The target was the bacterial ribosome hibernation promoting factor.

Target sequence: MKLRIQSINFDATEKLEQHISKKASKLEKFFDEIMNVEVYLKVVKPETAANKQAEIKVSIPNVEFFASKTCDTFEEAADLSLEAIDKQIRKHKEKQAKK

Starting minibinder sequence: GDEFDGPIDIIRIKAAHSAPKGILRRRVILERRGFTREYIIDLDKKTLEARVFLRGEEAWEKLPKTPREIIREAIEDAREQVRAQ

Folding the sequences together gives this model.
């Protein structure tokens, strides 16, 4: 699995990057088909609350899954985005199993 | 062979606080097999021309194949960001 973490308009701490890396590794353990995890972190609307956006793209063979959440913290936004992707992957695998 | 000419384990792309005026600066940190390398991308906001540095020296012409591909993508992402402003 290849992991890409990009902080677009702020300096992400090592702690934040380690949090994301740990969560991405957990997702791969459940879905070993994952080839790439791309995480884009951005502060949006700088004058507003809950402005920490995490956009995540996860690739398996021939399919990409995407989620984006904006929260009070990047950790929460990343967690919720990965949860949404987990649900998308599960739905995709259910459709394949039914033929 | 270069230590980073092969599959990269982690790519971290971060904004830099100390960018020169009129420059969008990105830090591209590559991790492979326990090794870490940091490239700097400076993008001129007016011309969209990019310069790439390794430890303060111009590095574009010396980039190994895999880092070059990664940095090319990072430059295009930065260009899109500038165009959207």

Every structure and every verdict on binding below came from computation, not experiment.

## Mutant 1: positions 9 and 10

Two substitutions were made in the binder's first strand: aspartate 9 to tryptophan and isoleucine 10 to valine. Asp9 had a backbone hydrogen bond with target Leu3, while Ile10 only grazed target Leu3 and Ser21. The result was a predicted loss, so the starting design remained the reference, the best design so far. The mutant could not be placed reliably on the target, and neither substitution could be blamed alone.

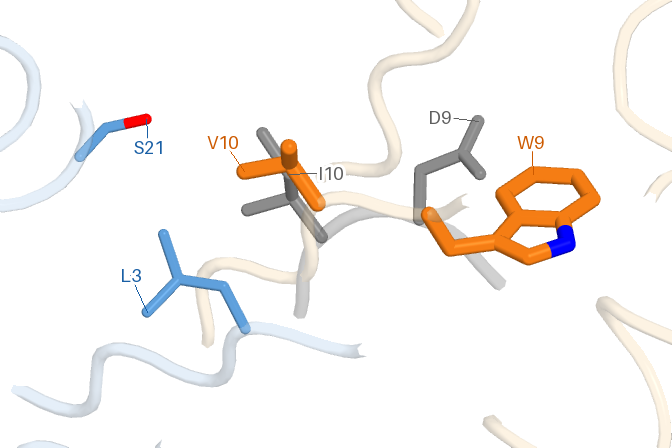
Aspartate 9 to tryptophan and isoleucine 10 to valine near target Leu3 and Ser21, with old side chains gray, new ones orange and target residues blue. Only one of the repeated predictions is pictured each time, with dashes for its possible hydrogen bonds; the text goes by what most predictions agree on, which may be fewer bonds.

## Mutant 2: positions 68 and 77

In the binder's helix, arginine 68 to lysine was paired with aspartate 77 to lysine. Arg68 had no lasting target contact, whereas Asp77 formed a salt bridge with target Arg4. The pair gave a predicted loss, with no dependable binding geometry. Putting a positive charge opposite Arg4 was the likelier cause, though it was not tested separately.

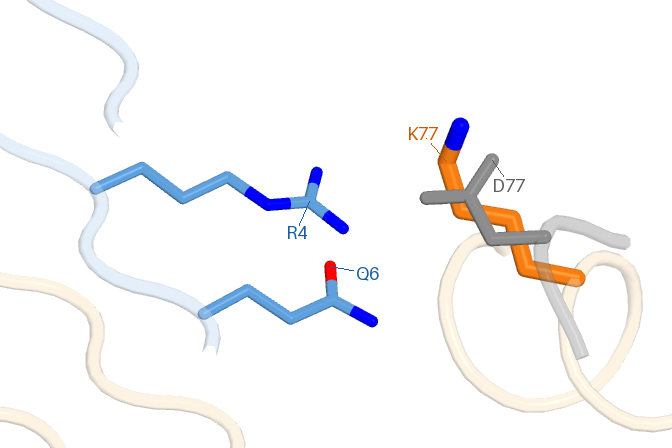
Aspartate 77 to lysine, with target Arg4 and Gln6.

## Mutant 3: position 16

Alanine 16 to leucine changed a binder loop residue that made no consistent contact with the target. A predicted gain made this mutant the new reference. Leu16 packed against target Asp11, while binder His17 stopped doing so. The longer side chain probably covered surface that alanine could not reach.

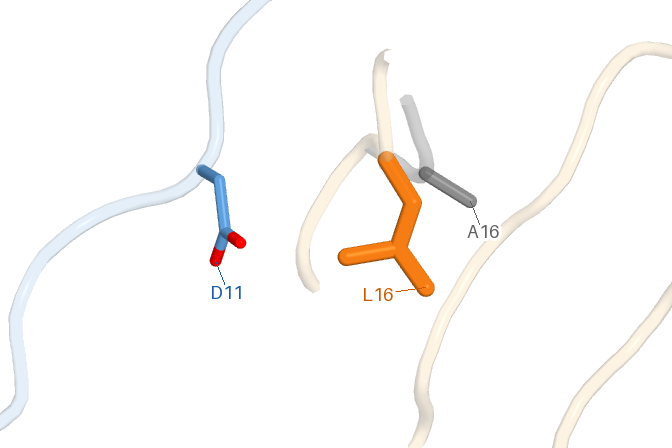
Alanine 16 to leucine, with target Asp11.

## Mutant 4: position 11

The next substitution was isoleucine 11 to serine. Binder Ile11 lay against target Arg4 and made backbone hydrogen bonds with target Leu3 and Ile5. A large predicted loss followed, and the model found no convincing complex. Serine has the same backbone bonding groups, but it offers little nonpolar surface and favors strands less than isoleucine, which may have undermined the pairing.

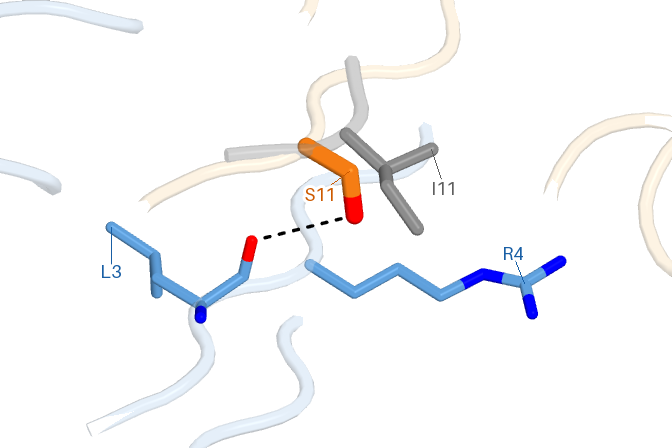
Isoleucine 11 to serine, with target Leu3 and Arg4.

## Mutant 5: position 15

Alanine 15 to glycine removed a methyl group from the binder's first strand. Ala15 had backbone hydrogen bonds with target Ser7, Phe10 and Asp11, and nestled against Asn9 and Phe10. This produced a predicted loss. Gly15 only brushed Ser7, Phe10 and Asp11, and binder Ile13 lost a hydrogen bond to Ser7. Less packing and a more flexible backbone probably loosened this end of the strand.

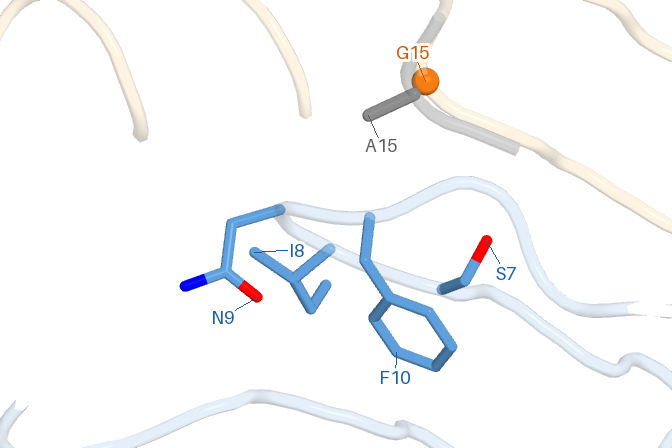
Alanine 15 to glycine, with target Ser7 through Phe10.

## Mutant 6: position 77

Aspartate 77 to glutamate lengthened the binder side chain that formed a salt bridge with target Arg4. It brought a predicted gain and was carried forward with Leu16. Glu77 kept the bridge, although binder Glu73 lost its own to Arg4. The extra methylene may have let the carboxylate meet the arginine at a better angle.

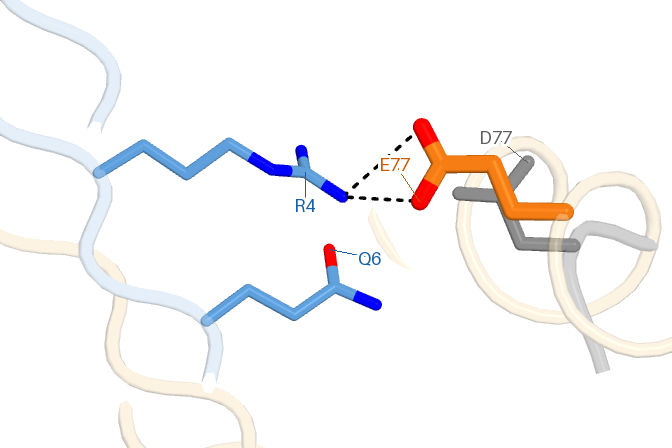
Aspartate 77 to glutamate, with target Arg4 and Gln6.

## Mutant 7: positions 14 and 77

This mutant combined lysine 14 to asparagine with glutamate 77 to tryptophan. Binder Lys14 had salt bridges with target Asp11 and Glu17, packed on Asp11 and hydrogen-bonded to the Ala12 backbone, while Glu77 paired with target Arg4. The predicted loss was large, and the binder's placement became uncertain. Both substitutions removed a charge complementary to the target, so either could have been responsible.

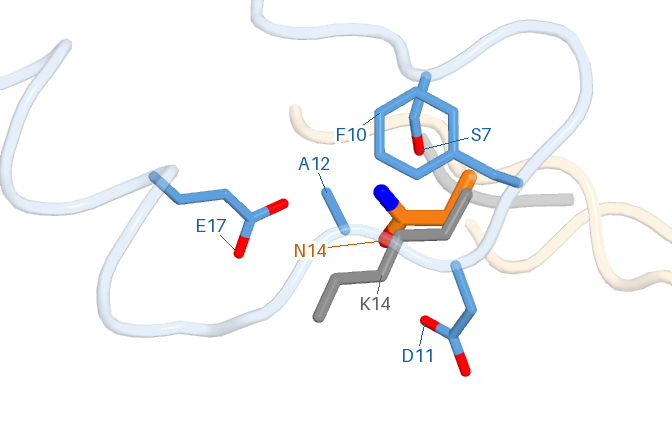
Lysine 14 to asparagine, overlaid on the earlier design's pose, with target Asp11, Ala12 and Glu17.

## Mutant 8: positions 10 and 13

Isoleucine 10 to glutamate accompanied isoleucine 13 to glutamate. Binder Ile10 rested on target Leu3, and Ile13 packed against target Gln6 while hydrogen-bonding through its backbone to Ile5 and Ser7. Together they caused a large predicted loss, leaving no trustworthy model of the complex. Two charges in place of nonpolar, strand-favoring residues plausibly disrupted packing or the strand itself.

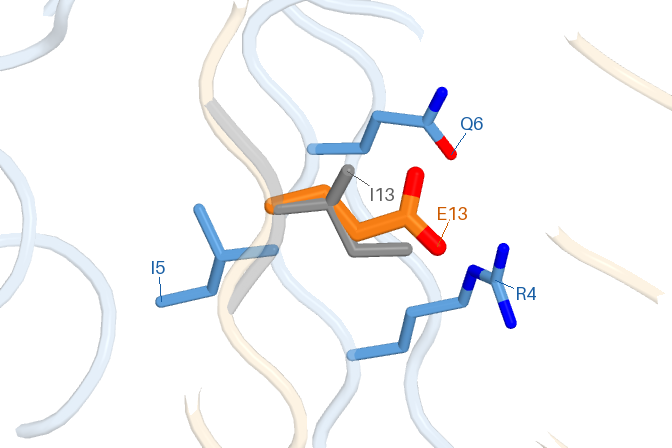
Isoleucine 13 to glutamate, overlaid on the earlier design's pose, with target Arg4, Ile5 and Gln6.

## Mutant 9: positions 18 and 81

Serine 18 to aspartate, in the binder's loop, came with glutamine 81 to leucine, in its helix. Ser18 had no regular target partner, and Gln81 just reached target Ile8. A large predicted gain carried both into the reference. Leu81 packed against Ile8, binder Glu77 added a hydrogen bond to target Gln6, and Asp18 still had no regular partner. The new hydrophobic contact was an attractive explanation, but no mutant separated the two substitutions.

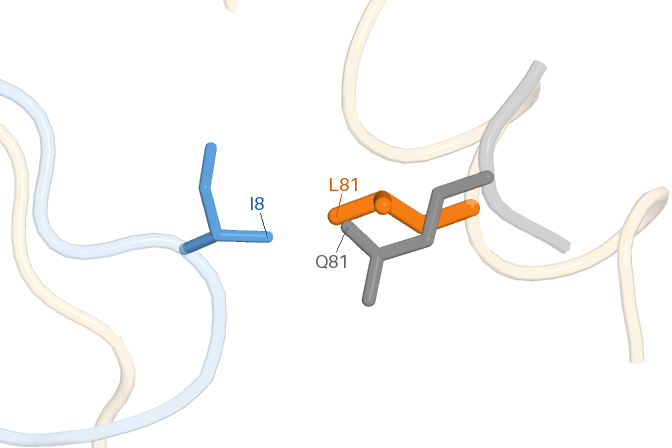
Glutamine 81 to leucine, with target Ile8.

## Mutant 10: position 15

Alanine 15 to arginine placed a long, charged side chain where the binder packed on target Asn9 and Phe10 and made backbone bonds with Ser7, Phe10 and Asp11. The outcome was a large predicted loss. Arg15 retained the other contacts but lost the Asp11 bond and the Phe10 packing. Binder Arg27 lost its salt bridge with Asp11, and Arg26 gave up a hydrogen bond to the target's Ile8 backbone while gaining contact with Gln6. Arginine was probably too bulky for this site.

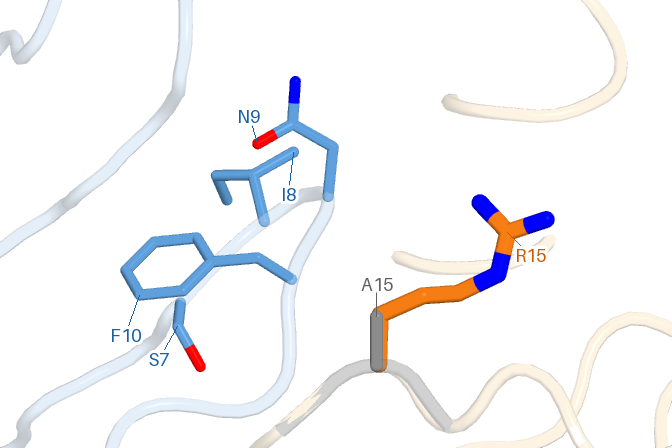
Alanine 15 to arginine, with target Ser7 through Phe10.

## Mutant 11: positions 16 and 27

Leucine 16 to methionine was tested with arginine 27 to lysine. Binder Leu16 now touched target Asp11 only lightly, while Arg27, on the second strand, formed a salt bridge with it. This amounted to a predicted loss. Neither new residue held a target contact, although binder Lys14 gained a bridge to Asp11. Lysine may have lacked arginine's reach, but methionine could also have contributed.

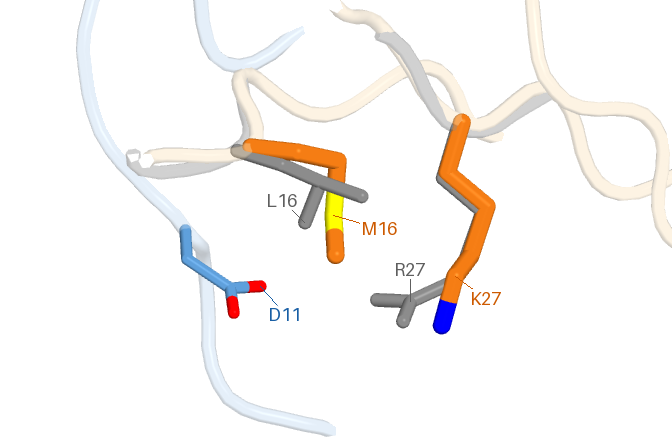
Arginine 27 to lysine and leucine 16 to methionine, with target Asp11.

## Mutant 12: position 77

Glutamate 77 to histidine replaced the binder's link to two target residues, a salt bridge with Arg4 and a hydrogen bond with Gln6. The model returned a predicted loss. His77 kept only the Gln6 bond, suggesting that the negative charge mattered.

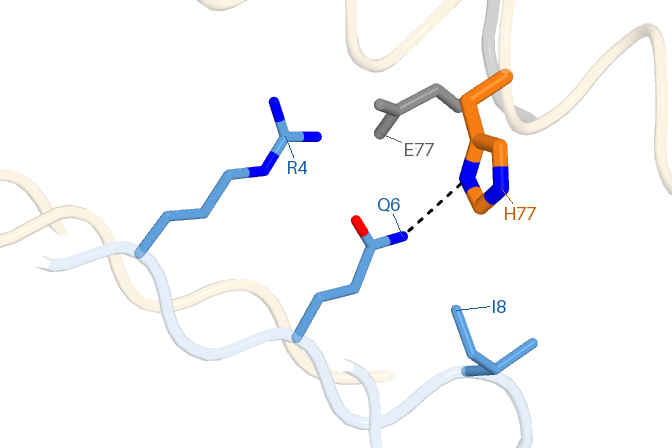
Glutamate 77 to histidine, with target Arg4, Gln6 and Ile8.

## Mutant 13: position 12

Arginine 12 to lysine preserved the charge of a binder residue that packed against target Glu17 and formed a salt bridge with it. It registered as a predicted loss. Lys12 kept both interactions, so the contacts did not explain the difference.

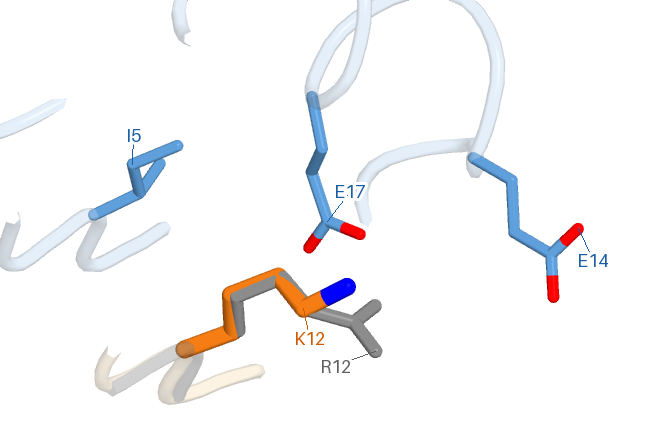
Arginine 12 to lysine, with target Ile5, Glu14 and Glu17.

## Mutant 14: position 14

Next came lysine 14 to arginine. Binder Lys14 packed on target Asp11, hydrogen-bonded to the Ala12 backbone and formed a salt bridge with Glu17. Predicted binding was essentially unchanged, and the reference kept lysine. Arg14 preserved the hydrogen bond and bridge but packed on Ala12 instead, while binder Ile13 lost a bond to target Ser7. Either positive side chain apparently suited this acidic patch.

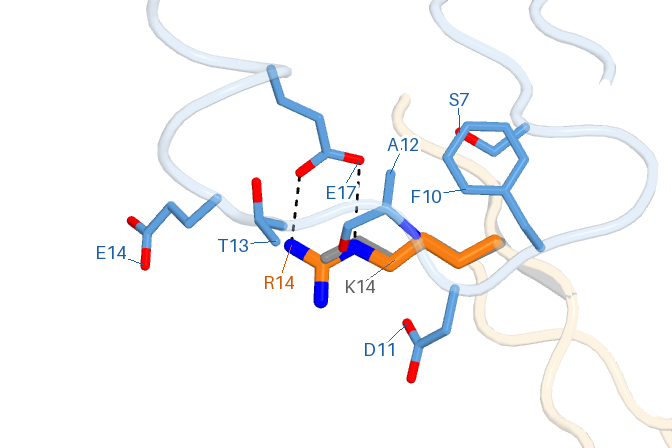
Lysine 14 to arginine, with target Asp11, Ala12 and Glu17.

## Mutant 15: position 77

Glutamate 77 to glutamine kept the size, but not the charge, of the binder residue engaging target Arg4 and Gln6. There was a large predicted loss. Gln77 made only a hydrogen bond to Arg4, losing both the salt bridge and the Gln6 bond. As with histidine, a neutral polar group seemed a poor replacement for the carboxylate.

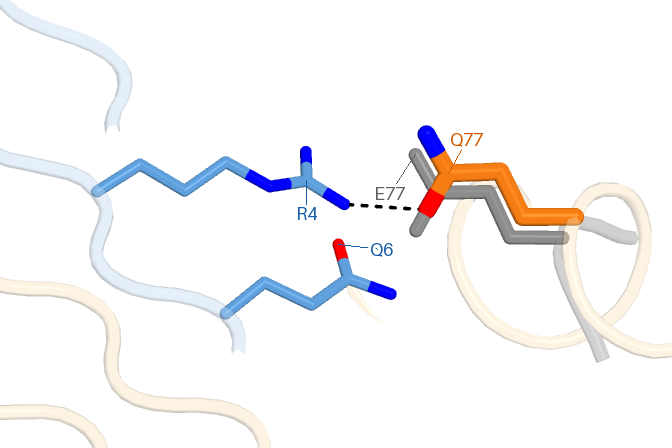
Glutamate 77 to glutamine, with target Arg4 and Gln6.

## Mutant 16: positions 11 and 13

Isoleucine 11 to glycine was joined by isoleucine 13 to valine. These binder residues packed on target Arg4 and Gln6, respectively, and between them made backbone bonds with Leu3, Ile5 and Ser7. The mutant showed a large predicted loss and no well-defined docking position. Given the result with serine at position 11, glycine was a plausible cause, though valine could not be excluded.

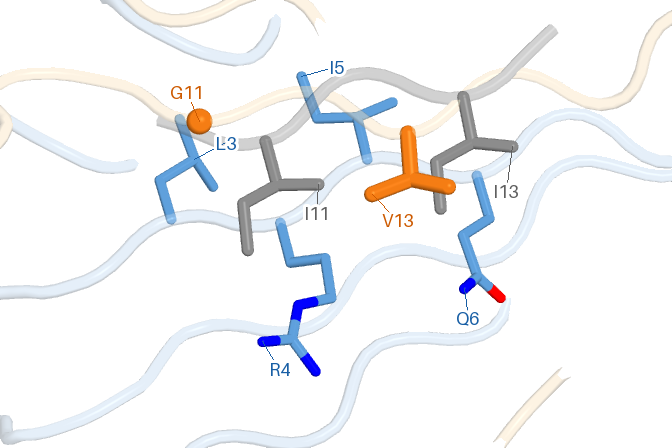
Isoleucine 13 to valine and isoleucine 11 to glycine, with target Leu3 through Gln6.

## Mutant 17: positions 15 and 77

Alanine 15 to valine was combined with glutamate 77 to valine. Binder Ala15 fitted against target Asn9 and Phe10 and bonded to the surrounding backbone, while Glu77 held target Arg4 and Gln6. A large predicted loss resulted, without a credible bound arrangement. Crowding at position 15 and the missing charge at 77 could each have contributed.

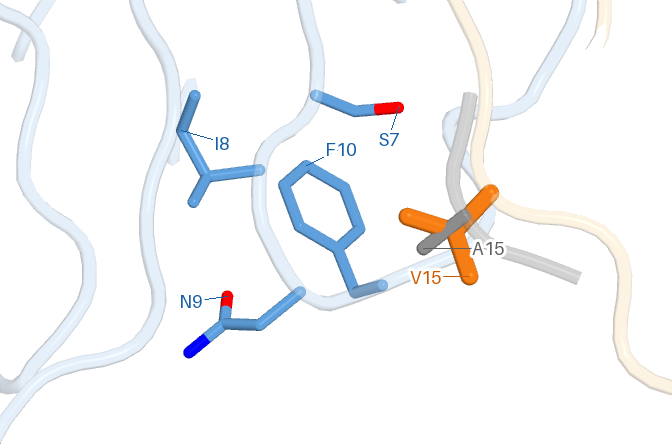
Alanine 15 to valine, with target Ser7 through Phe10.

## Mutant 18: positions 13 and 14

Isoleucine 13 to valine was paired with lysine 14 to valine. Binder Ile13 contacted target Ile5, Gln6 and Ser7, and Lys14 contacted target Asp11, Ala12 and Glu17. These substitutions led to a large predicted loss, and no reliable complex emerged. Valine favors strands, so lost charge or packing seemed a likelier cause than strand preference.

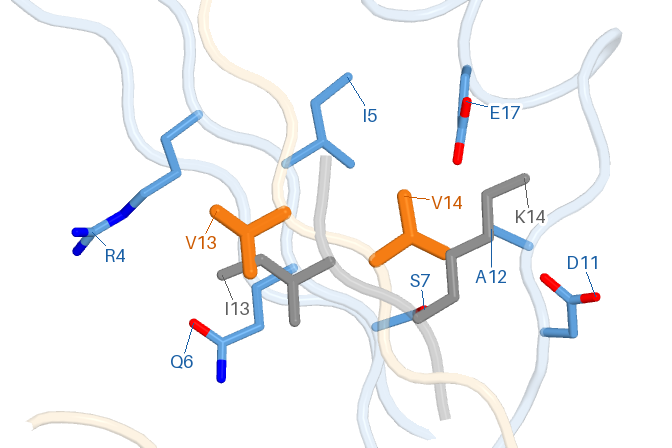
Isoleucine 13 to valine and lysine 14 to valine, with target Gln6, Asp11, Ala12 and Glu17.

## What the predictions favored

The best design was mutant 9, carrying Leu16, Asp18, Glu77 and Leu81. It had a confidently modelled interface and a large predicted gain over the start.

Final sequence: GDEFDGPIDIIRIKALHDAPKGILRRRVILERRGFTREYIIDLDKKTLEARVFLRGEEAWEKLPKTPREIIREAIEEARELVRAQ

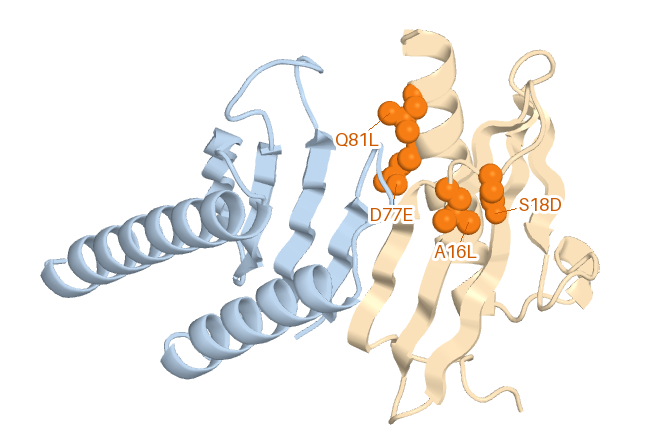
The final complex, with the target pale blue, the binder pale orange and side chains that differ from the start as orange spheres.

The predictions favored a binder strand, residues 9 to 15, paired with the target's backbone from Leu3 to Ser7 and reaching into the following loop. Isoleucine was preferred to serine at 11, and was never improved on at 10 or 13, although those were changed only in pairs. At 15, alanine outperformed both glycine and arginine, and at 16 leucine was preferred to alanine.

Complementary charges surrounded this strand. The target's Glu17 and Asp11 were met by binder Arg12, lysine or arginine at 14, and Arg27, while Arg26 hydrogen-bonded to target residues 6 to 8. From the helix, Glu73 and Glu77 engaged target Arg4, with glutamate the best residue tried at 77. Leu81 covered target Ile8, though its predicted benefit was shared with Asp18.

The predictions argued against stripping nonpolar side chains from the strand, adding bulk at 15, removing the negative charge at 77, or assuming that lysine could always stand in for arginine.